The target is an HPr family phosphocarrier protein from Bacillaceae, or possibly one domain of it.

Target sequence: MEKEIVNKDKTKVIKALRKKGEKIFQMIRKNIVVQHKRGLQAQVAAEFVRTTSLFTSDISILKEGKIVSGKSIMGVMCLAIRKGEGITLIADGIDEQKAIGILDEFLS

Starting nanobody, numbered sequentially along the chain rather than by an antibody scheme: QVQLQESGGGLVQAGGSLRLSCAASGTGYFILAQGWYRQAPGKEREFVATIRISGRTRYADSVKGRFTISRDNAKNTVYLQMNSLKPEDTAVYYCAVLAIKLGGGGEMYIYWGQGTQVTVSS

Predicted starting complex, target first:
Amino acid sequence: MEKEIVNKDKTKVIKALRKKGEKIFQMIRKNIVVQHKRGLQAQVAAEFVRTTSLFTSDISILKEGKIVSGKSIMGVMCLAIRKGEGITLIADGIDEQKAIGILDEFLS
Amino acid sequence: QVQLQESGGGLVQAGGSLRLSCAASGTGYFILAQGWYRQAPGKEREFVATIRISGRTRYADSVKGRFTISRDNAKNTVYLQMNSLKPEDTAVYYCAVLAIKLGGGGEMYIYWGQGTQVTVSS
């Protein structure tokens, strides 16, 4: 997903950078409602972190104003994510699209 | 909204060093990445360096080995240490921040500083 740009009178510069194909802060975000019946806690969180650790991309999870590394078991557990709750996954790296796709499927 | 304050630019002889600073402030956002860009007269703004919240860094090929980006989390400030400066490094250097809005739909924005002039004389 392309990022939205909000800055005083900088829209022209951002378009020029995108047109050159050099992306300065390229990363992917996806909003997900967690459907896993146990949410993302305990063993499910451990399995999730094992999965995120397979990707070279940095993985972040945003929930209700808190953000943690998706590769940190302690960070993931601290969010106390339950079934039905909304989170934002952020992937940043060469395999970011693959990571988002697999993690979205994991949380379905 | 995020506000950025750049400092540290100036005039230096070729081979010299400068350290740029960019302090970020604001509420309602979480900063995911910070970086430096530069624009020479008559040229397009170009990427110099970025650092992610994870600590992972990236550099333009033209500055690898000479420039180092770093961050002080306590001060929410990013630095660009520029060593072995060349006349070709002469440009206005802009701080940029990628932020995600808290309490919304996960909207992400880029904020730009006003720029600081770096001039490298032969």

Every structure and outcome described here is a computational prediction, not a laboratory measurement.

The first variant combines S54Y in CDR2, where the binder's serine hydrogen-bonds to target Asp58, with I110N in CDR3, where the isoleucine rests on target Phe25. Under these replacements, predicted binding is far better, and both are carried forward. In a shifted pose, Tyr54 lies against the target's Asp58 and Ser69 and hydrogen-bonds to Ser60, while Asn110 meets Ile24. Tyrosine's broad ring and hydroxyl plausibly suit these polar strands, although either replacement could contribute.

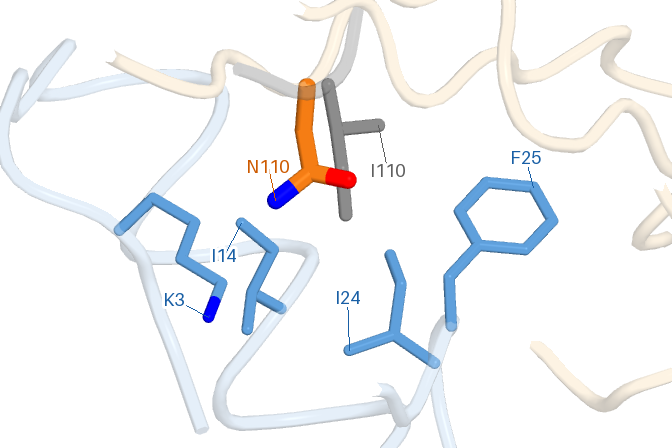
I110N near target Lys3, Ile14, Ile24 and Phe25, with the old side chain gray, the new one orange and target residues blue. In every panel, a dashed line is a polar contact in that particular model; the description keeps to bonds found in a majority of the models.

L32I alters a CDR1 leucine that contacts target Met27 and Ile90, and Y111W a CDR3 tyrosine with no stable target contact. If both are applied, binding is expected to fall far below that of the best design so far. No reliable pose emerges. Isoleucine branches closer to the backbone and may fit poorly here, but the tryptophan could also be responsible.

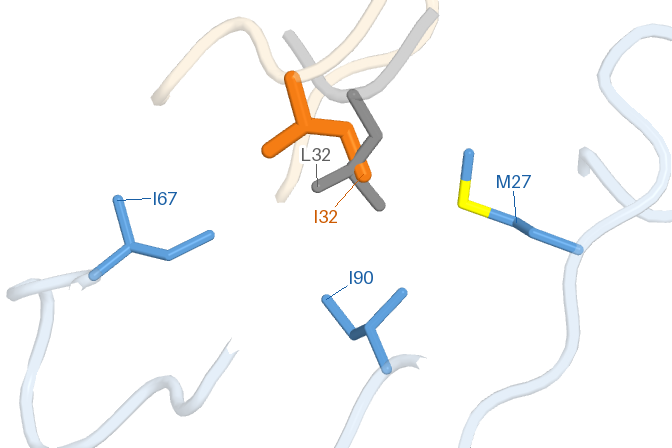
L32I with target Met27, Ile67 and Ile90.

Y54S removes the binder's ring from target Asp58, Ser60 and Ser69, while Y111F trims the hydroxyl from Tyr111, which has no steady partner. For this binder, modelled association is strongly disfavored relative to the best design so far. Ser54 bonds only to Asp58. Phe111 reaches target Ala16, but the pose moves and binder Leu32 leaves target Ile90. The smaller footprint at position 54 is a likely cost.

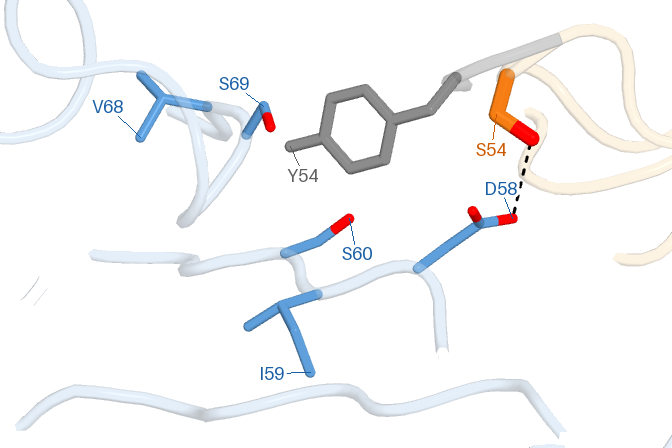
Y54S with target Asp58, Ser60 and Ser69.

The same reversion of Tyr54, Y54S, is paired with G105D, at a CDR3 glycine whose backbone hydrogen-bonds to target Arg29 and Asn31. The prediction is greatly weakened binding. Asp105 preserves both backbone bonds, whereas Ser54 again retains only Asp58, so the visible loss lies with the tyrosine.

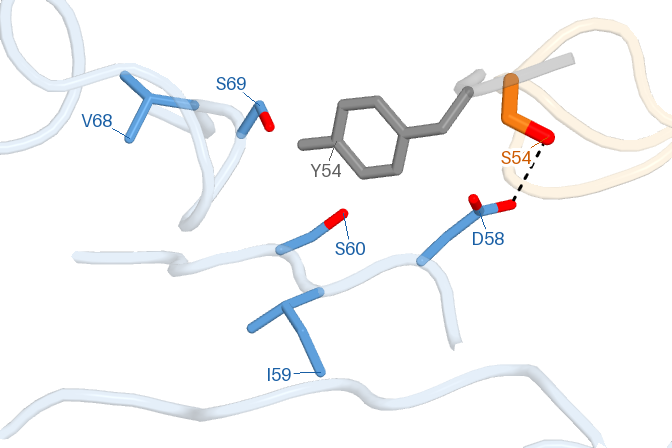
Y54S beside target residues Asp58 to Ser60, Val68 and Ser69.

Y54S next accompanies E107D, which shortens a CDR3 glutamate that only grazes target Arg29. The computed change is a large decrease in binding. The pose shifts and Asp107 forms a salt bridge with Arg29, while Ser54 bonds to Asp58 alone. The new charge pair apparently cannot make up for the missing ring.

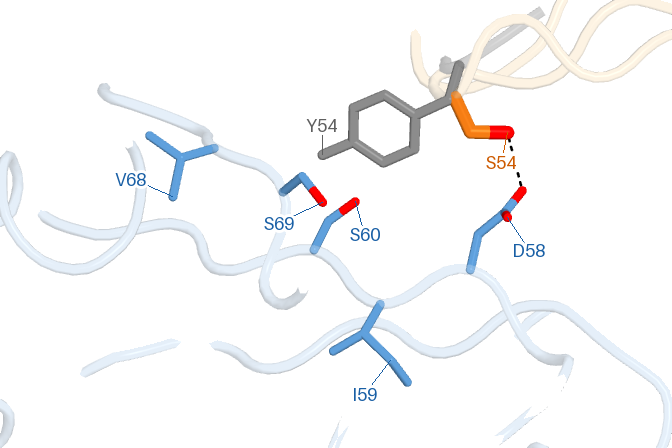
Y54S and the target's Asp58, Ser60, Val68 and Ser69.

E107D, at the edge of target Arg29, is then combined with R52K, where the CDR2 arginine lies against target Asp92 and forms a salt bridge with it. This variant's predicted binding is much weaker than that of the best design so far. Lys52 keeps the bridge but not the packing, Asp107 pairs with Arg29, and the shifted binder's Tyr109 reaches target Lys3. Arginine's flat guanidinium group may supply more than charge, though Asp107 remains a suspect.

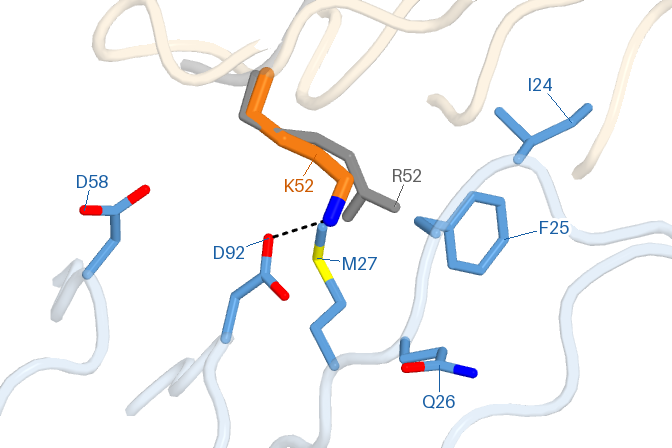
R52K with target Phe25, Met27, Asp58 and Asp92.

G35V enlarges a CDR1 glycine that skims target Phe25, and G106I a CDR3 glycine whose backbone bonds to target Arg29. Under this pair, modelled binding is worse. Val35 contacts the target's Ile24 and Phe25, and Ile106 keeps the Arg29 bond while adding Asn31 and Thr88. The pose moves, however, and despite further contacts with Ile24, binder Gly105 loses its bonds to Arg29 and Asn31. A side chain branched next to the backbone may distort this part of CDR3.

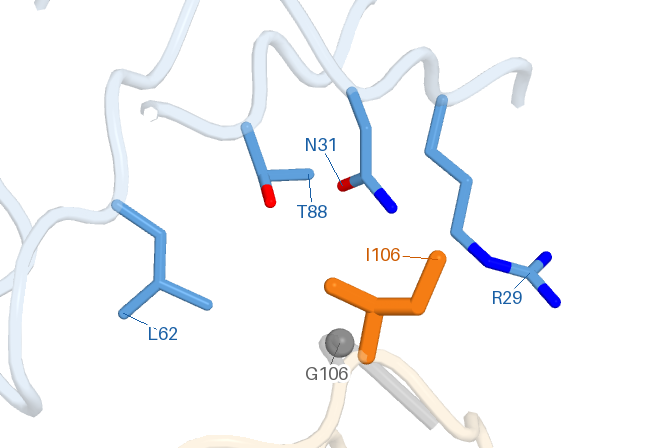
G106I with target Arg29, Asn31, Leu62 and Thr88.

G106V changes the same glycine bonded to target Arg29, alongside Y109W at a CDR3 position without a stable contact. If these are introduced, binding is predicted to go down. Val106 holds Arg29 and Trp109 finds no partner, but the pose shifts and binder Gly105 again loses both bonds. The repetition suggests that β-branching at position 106 disturbs its neighbor.

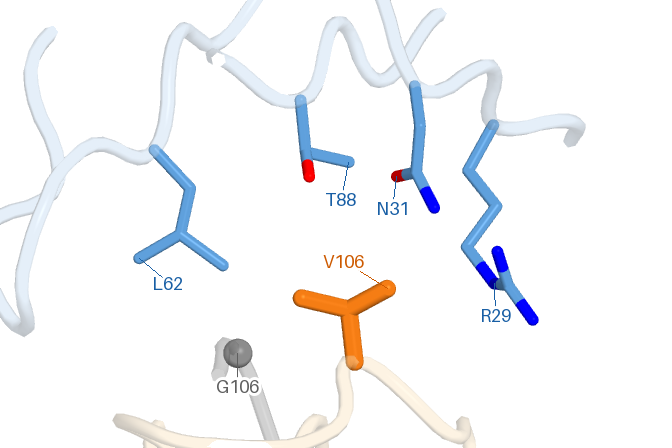
G106V with target Arg29, Asn31, Leu62 and Thr88.

A33F replaces a CDR1 alanine that sits on target Phe25, and I100L a CDR3 isoleucine touching target Leu62 and Ile90. For the binder carrying both, predicted association is heavily disfavored, and no dependable pose is found. A phenyl ring may overfill the space beside Phe25, though the leucine's effect cannot be separated.

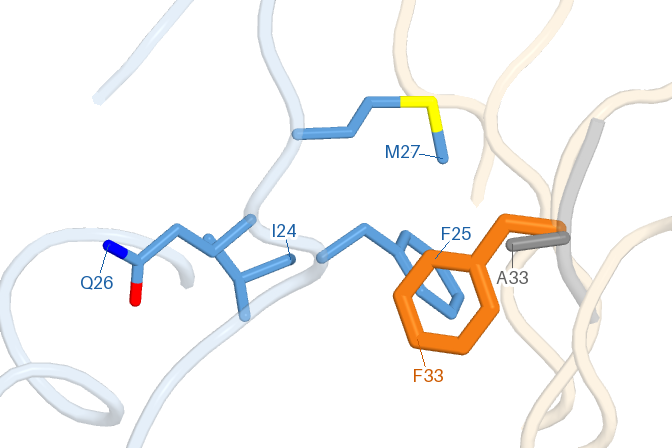
A33F laid onto the earlier design's pose, with target Ile24 to Met27.

Y54S, at the tyrosine covering target Asp58 and Ser69, is joined by N110P, where the binder's asparagine touches target Ile24. The modelled outcome is sharply weakened binding, with no trustworthy placement. Proline removes a backbone hydrogen-bond donor and restricts the chain, which may compound the loss of the tyrosine.

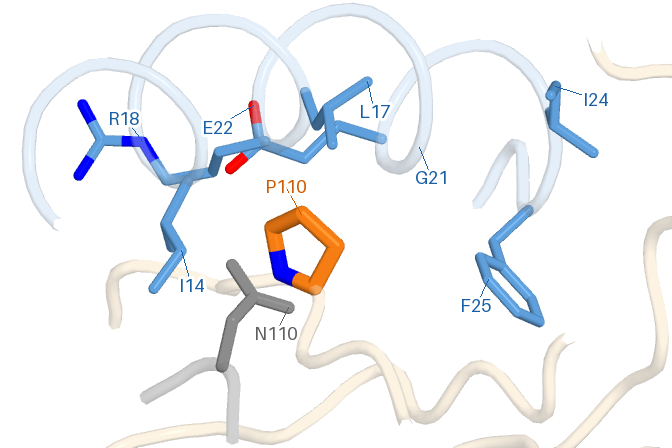
N110P with target Leu17, Ile24 and Phe25.

F30L alters the CDR1 phenylalanine resting on target Ile67, while G35L enlarges the glycine just within reach of target Phe25. The predicted change in binding is essentially none, and neither is kept. Leu30 still meets Ile67, and Leu35 contacts the target's Ile24 and Phe25. As the pose adjusts, binder Phe47 and Arg52 gain Ile24, but Ala33 loses Phe25 and Trp112 loses Ile24. Contacts seem to be exchanged with little net benefit.

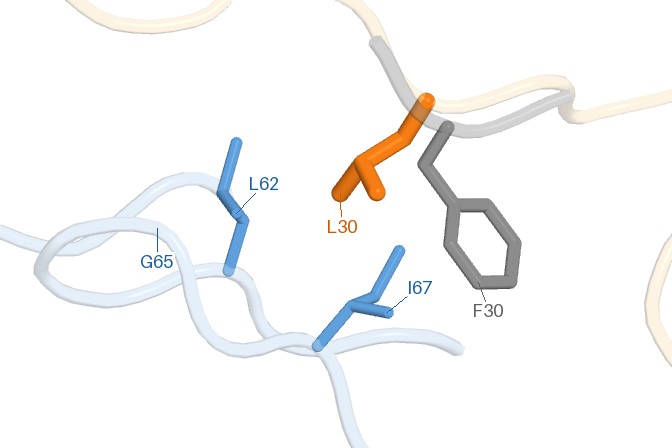
F30L with target Leu62, Gly65 and Ile67.

F30I changes that phenylalanine on target Ile67, and G106N the glycine bonded to target Arg29. This variant's computed binding is stronger, and it becomes the best design so far. Ile30 retains Ile67. Asn106 keeps the backbone bond, touches target Leu62 and hydrogen-bonds to target Thr88. In the shifted pose, binder Leu102 also reaches Leu62, Thr50 meets Phe25, and Tyr54 bonds to the backbone of Val68. Asparagine is polar and tolerates unusual backbone angles, which may explain why Gly105 keeps its bonds here, although Ile30 may share the credit.

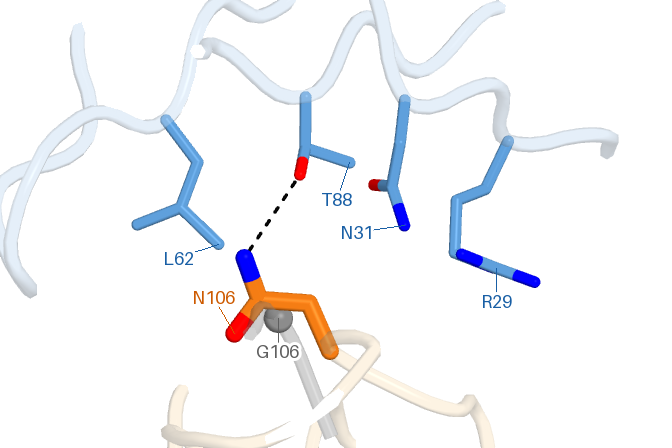
G106N with target Arg29, Asn31, Leu62 and Thr88.

R56S removes a CDR2 arginine that forms salt bridges with target Asp58 and Asp92 and bonds to the Asp92 backbone. L98F enlarges a CDR3 leucine lying on target Phe25 and Met27. Under these replacements, predicted binding is worse than for the best design so far. Ser56 scarcely reaches Asp58, and Phe98 gains no partner. The pose shifts, and binder Tyr37 and Arg52 lose bonds to the target backbone. Leaving the two aspartates without this positive charge is a plausible cause.

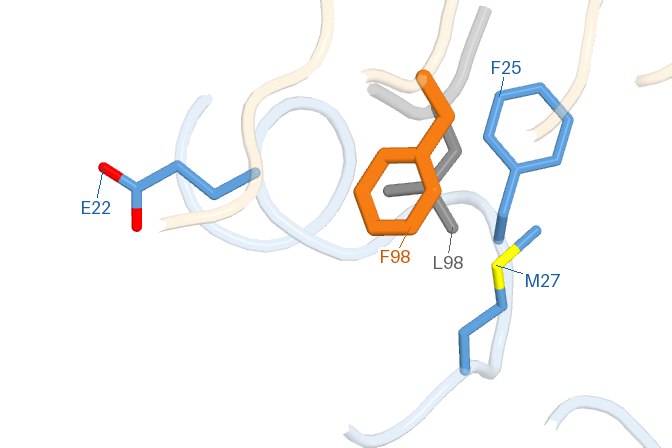
L98F with target Glu22, Phe25 and Met27.

A33I enlarges the alanine on target Phe25, and R52S truncates the arginine that now engages target Phe25, the Gln26 backbone and Asp92. If both are made, binding is expected to drop steeply. Ile33 adds target Met27, but Ser52 only brushes Asp58, and the displaced binder's Ile100 leaves target Ile90. The lost salt bridge probably matters, and crowding at position 33 may add to the cost.

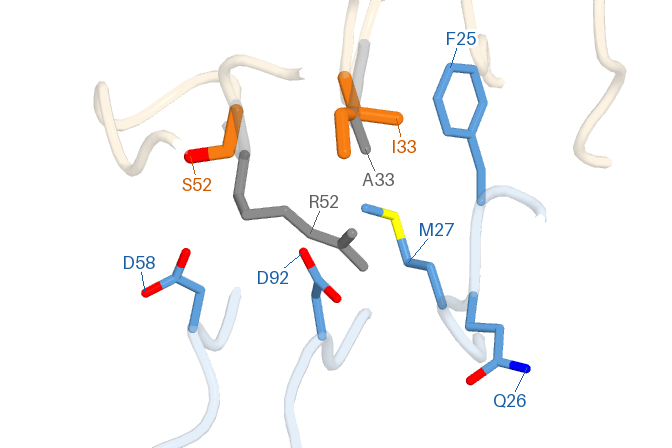
R52S and A33I with target Phe25, Met27, Asp58 and Asp92.

L32F and L98F put rings in place of two binder leucines, the first on target Met27 and Ile90, the second on Phe25 and Met27. For this variant, modelled association is strongly disfavored. Phe32 extends to target Ser60 and Ile67 and Phe98 keeps the leucine's partners, yet binder Tyr37 loses its bond to the Ile24 backbone and Ile100 leaves Leu62. Two rings around Met27 may be too bulky for neighboring residues to settle.

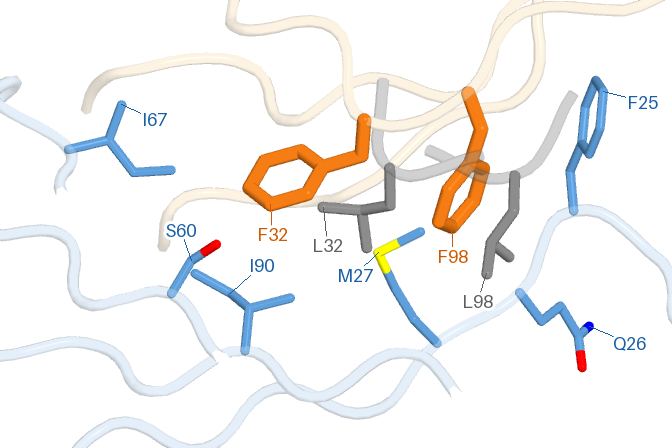
L32F and L98F with target Phe25, Met27, Ile67 and Ile90.

I30N makes the binder's contact with target Ile67 polar, and Y109S shrinks a tyrosine that has no consistent partner. The prediction is weakened binding. Asn30 still touches Ile67 and Ser109 stays unengaged, so the contacts do not explain the result. An amide may simply be a poorer match for a hydrocarbon surface.

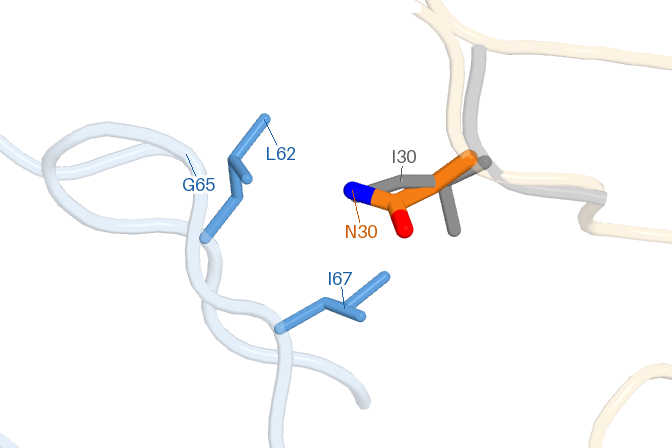
I30N with target Leu62, Gly65 and Ile67.

Y109S, at that unengaged position, is next paired with Y54S, where the tyrosine now bonds to the target backbone at Val68 and Ser69 besides its earlier contacts. The computed change is a decrease in binding. Ser54 reaches only Asp58 and Ser109 finds no partner. The pose shifts, costing binder Arg52 its bond to Gln26 and Gly105 its bond to Arg29. Every variant with Y54S fares worse, which implicates the tyrosine even though none tests it alone.

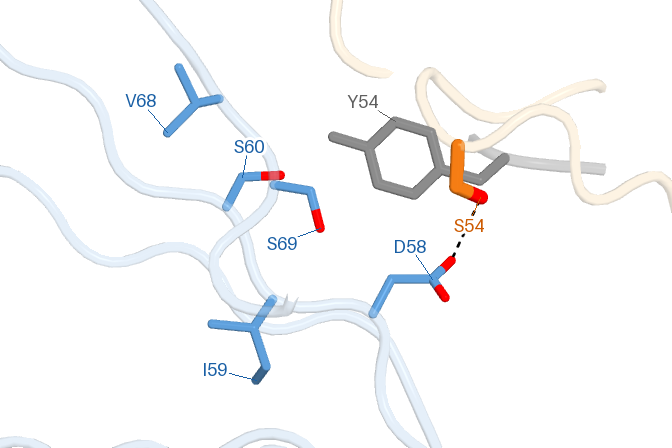
Y54S with target Asp58, Ser60, Val68 and Ser69.

Q34S shortens a CDR1 glutamine that lightly touches target Phe25, and L98R places a charge where leucine lies on target Phe25 and Met27. This variant's predicted binding is stronger than that of the best design so far, and both replacements are carried forward. Ser34 remains peripheral, while Arg98 keeps both contacts and forms a salt bridge with target Glu2. Binder Glu44 also pairs with target Lys20, though Thr50 leaves Phe25. Arginine's long chain probably preserves the packing while its tip reaches the acid, but a contribution from Ser34 cannot be excluded.

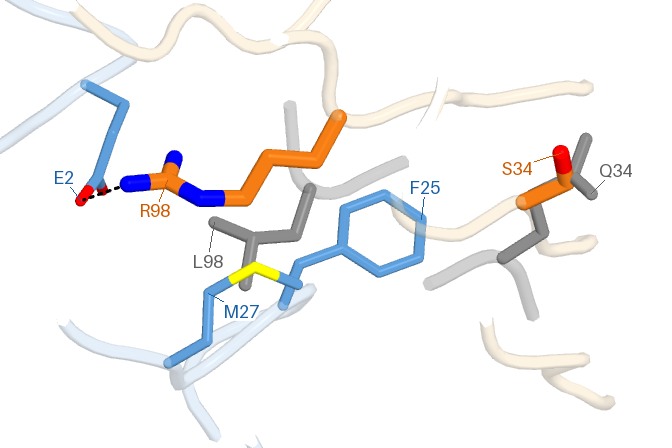
L98R and Q34S with target Glu2, Phe25 and Met27.

Y54M replaces the tyrosine bonded to target Ser60 and the Val68 and Ser69 backbone, and M108W a CDR3 methionine on target Met27 and Arg29. Under this pair, modelled binding is far worse. Met54 touches Val68 and Ser69 without hydrogen bonds. Trp108 adds target Glu2 and Ile28 and forms backbone bonds with Met1 and Lys3, but binder Arg52 loses Phe25, Gly105 loses Asn31, and Asn106 loses Leu62. The tryptophan's wider reach apparently does not offset these losses and may cause some of them.

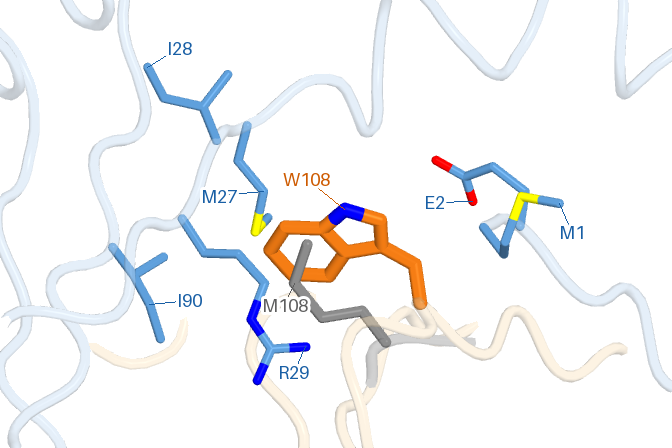
M108W with target Glu2, Met27 and Arg29, the old binder laid onto the new pose.

The best design overall carries F30I, Q34S, S54Y, L98R, G106N and I110N. It has a confidently modelled interface and is predicted to bind far better than the starting nanobody.

Final sequence: QVQLQESGGGLVQAGGSLRLSCAASGTGYIILASGWYRQAPGKEREFVATIRIYGRTRYADSVKGRFTISRDNAKNTVYLQMNSLKPEDTAVYYCAVRAIKLGGGNEMYNYWGQGTQVTVSS

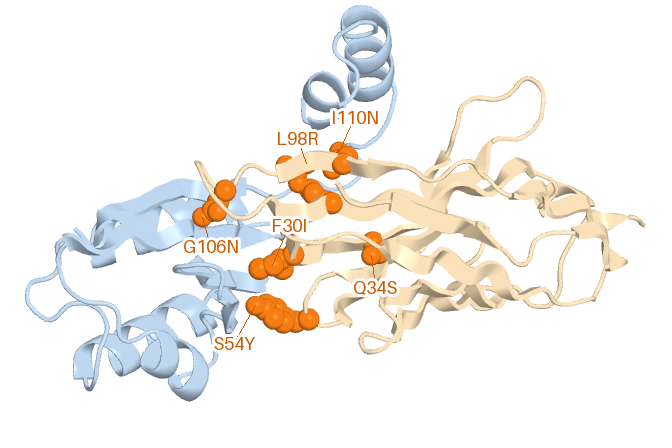
The final complex, with the target pale blue, the binder pale orange and side chains that differ from the start as orange spheres.

Against this target, the predictions favor closely fitted hydrophobic contacts bordered by polar ones. The target's Ile24, Phe25, Met27, Leu62, Ile67 and Ile90 are covered largely by aliphatic binder residues, including Ile30, Leu32, Ala33, Ile100, Leu102 and Met108, with framework Tyr37 and Trp112 on Ile24. Around them, the favored choices are arginines at binder positions 52 and 56 for target Asp58 and Asp92, and another at 98 for Glu2. Tyrosine at 54, which both packs and hydrogen-bonds, has the most consistent support. In CDR3, Gly105 and Asn106 hold target Arg29 and Asn31 through the binder's backbone, while the asparagine side chain reaches Thr88.

The predictions disfavor variants with serine or methionine at 54, shorter side chains at 52 or 56, β-branched residues at 106, proline at 110, added bulk at 33, or aromatic rings at 32, 98 or 108. Because the replacements come in pairs, each individual preference remains an inference. Across the variants, a new contact tends to be favored when the existing hydrogen bonds and salt bridges survive it.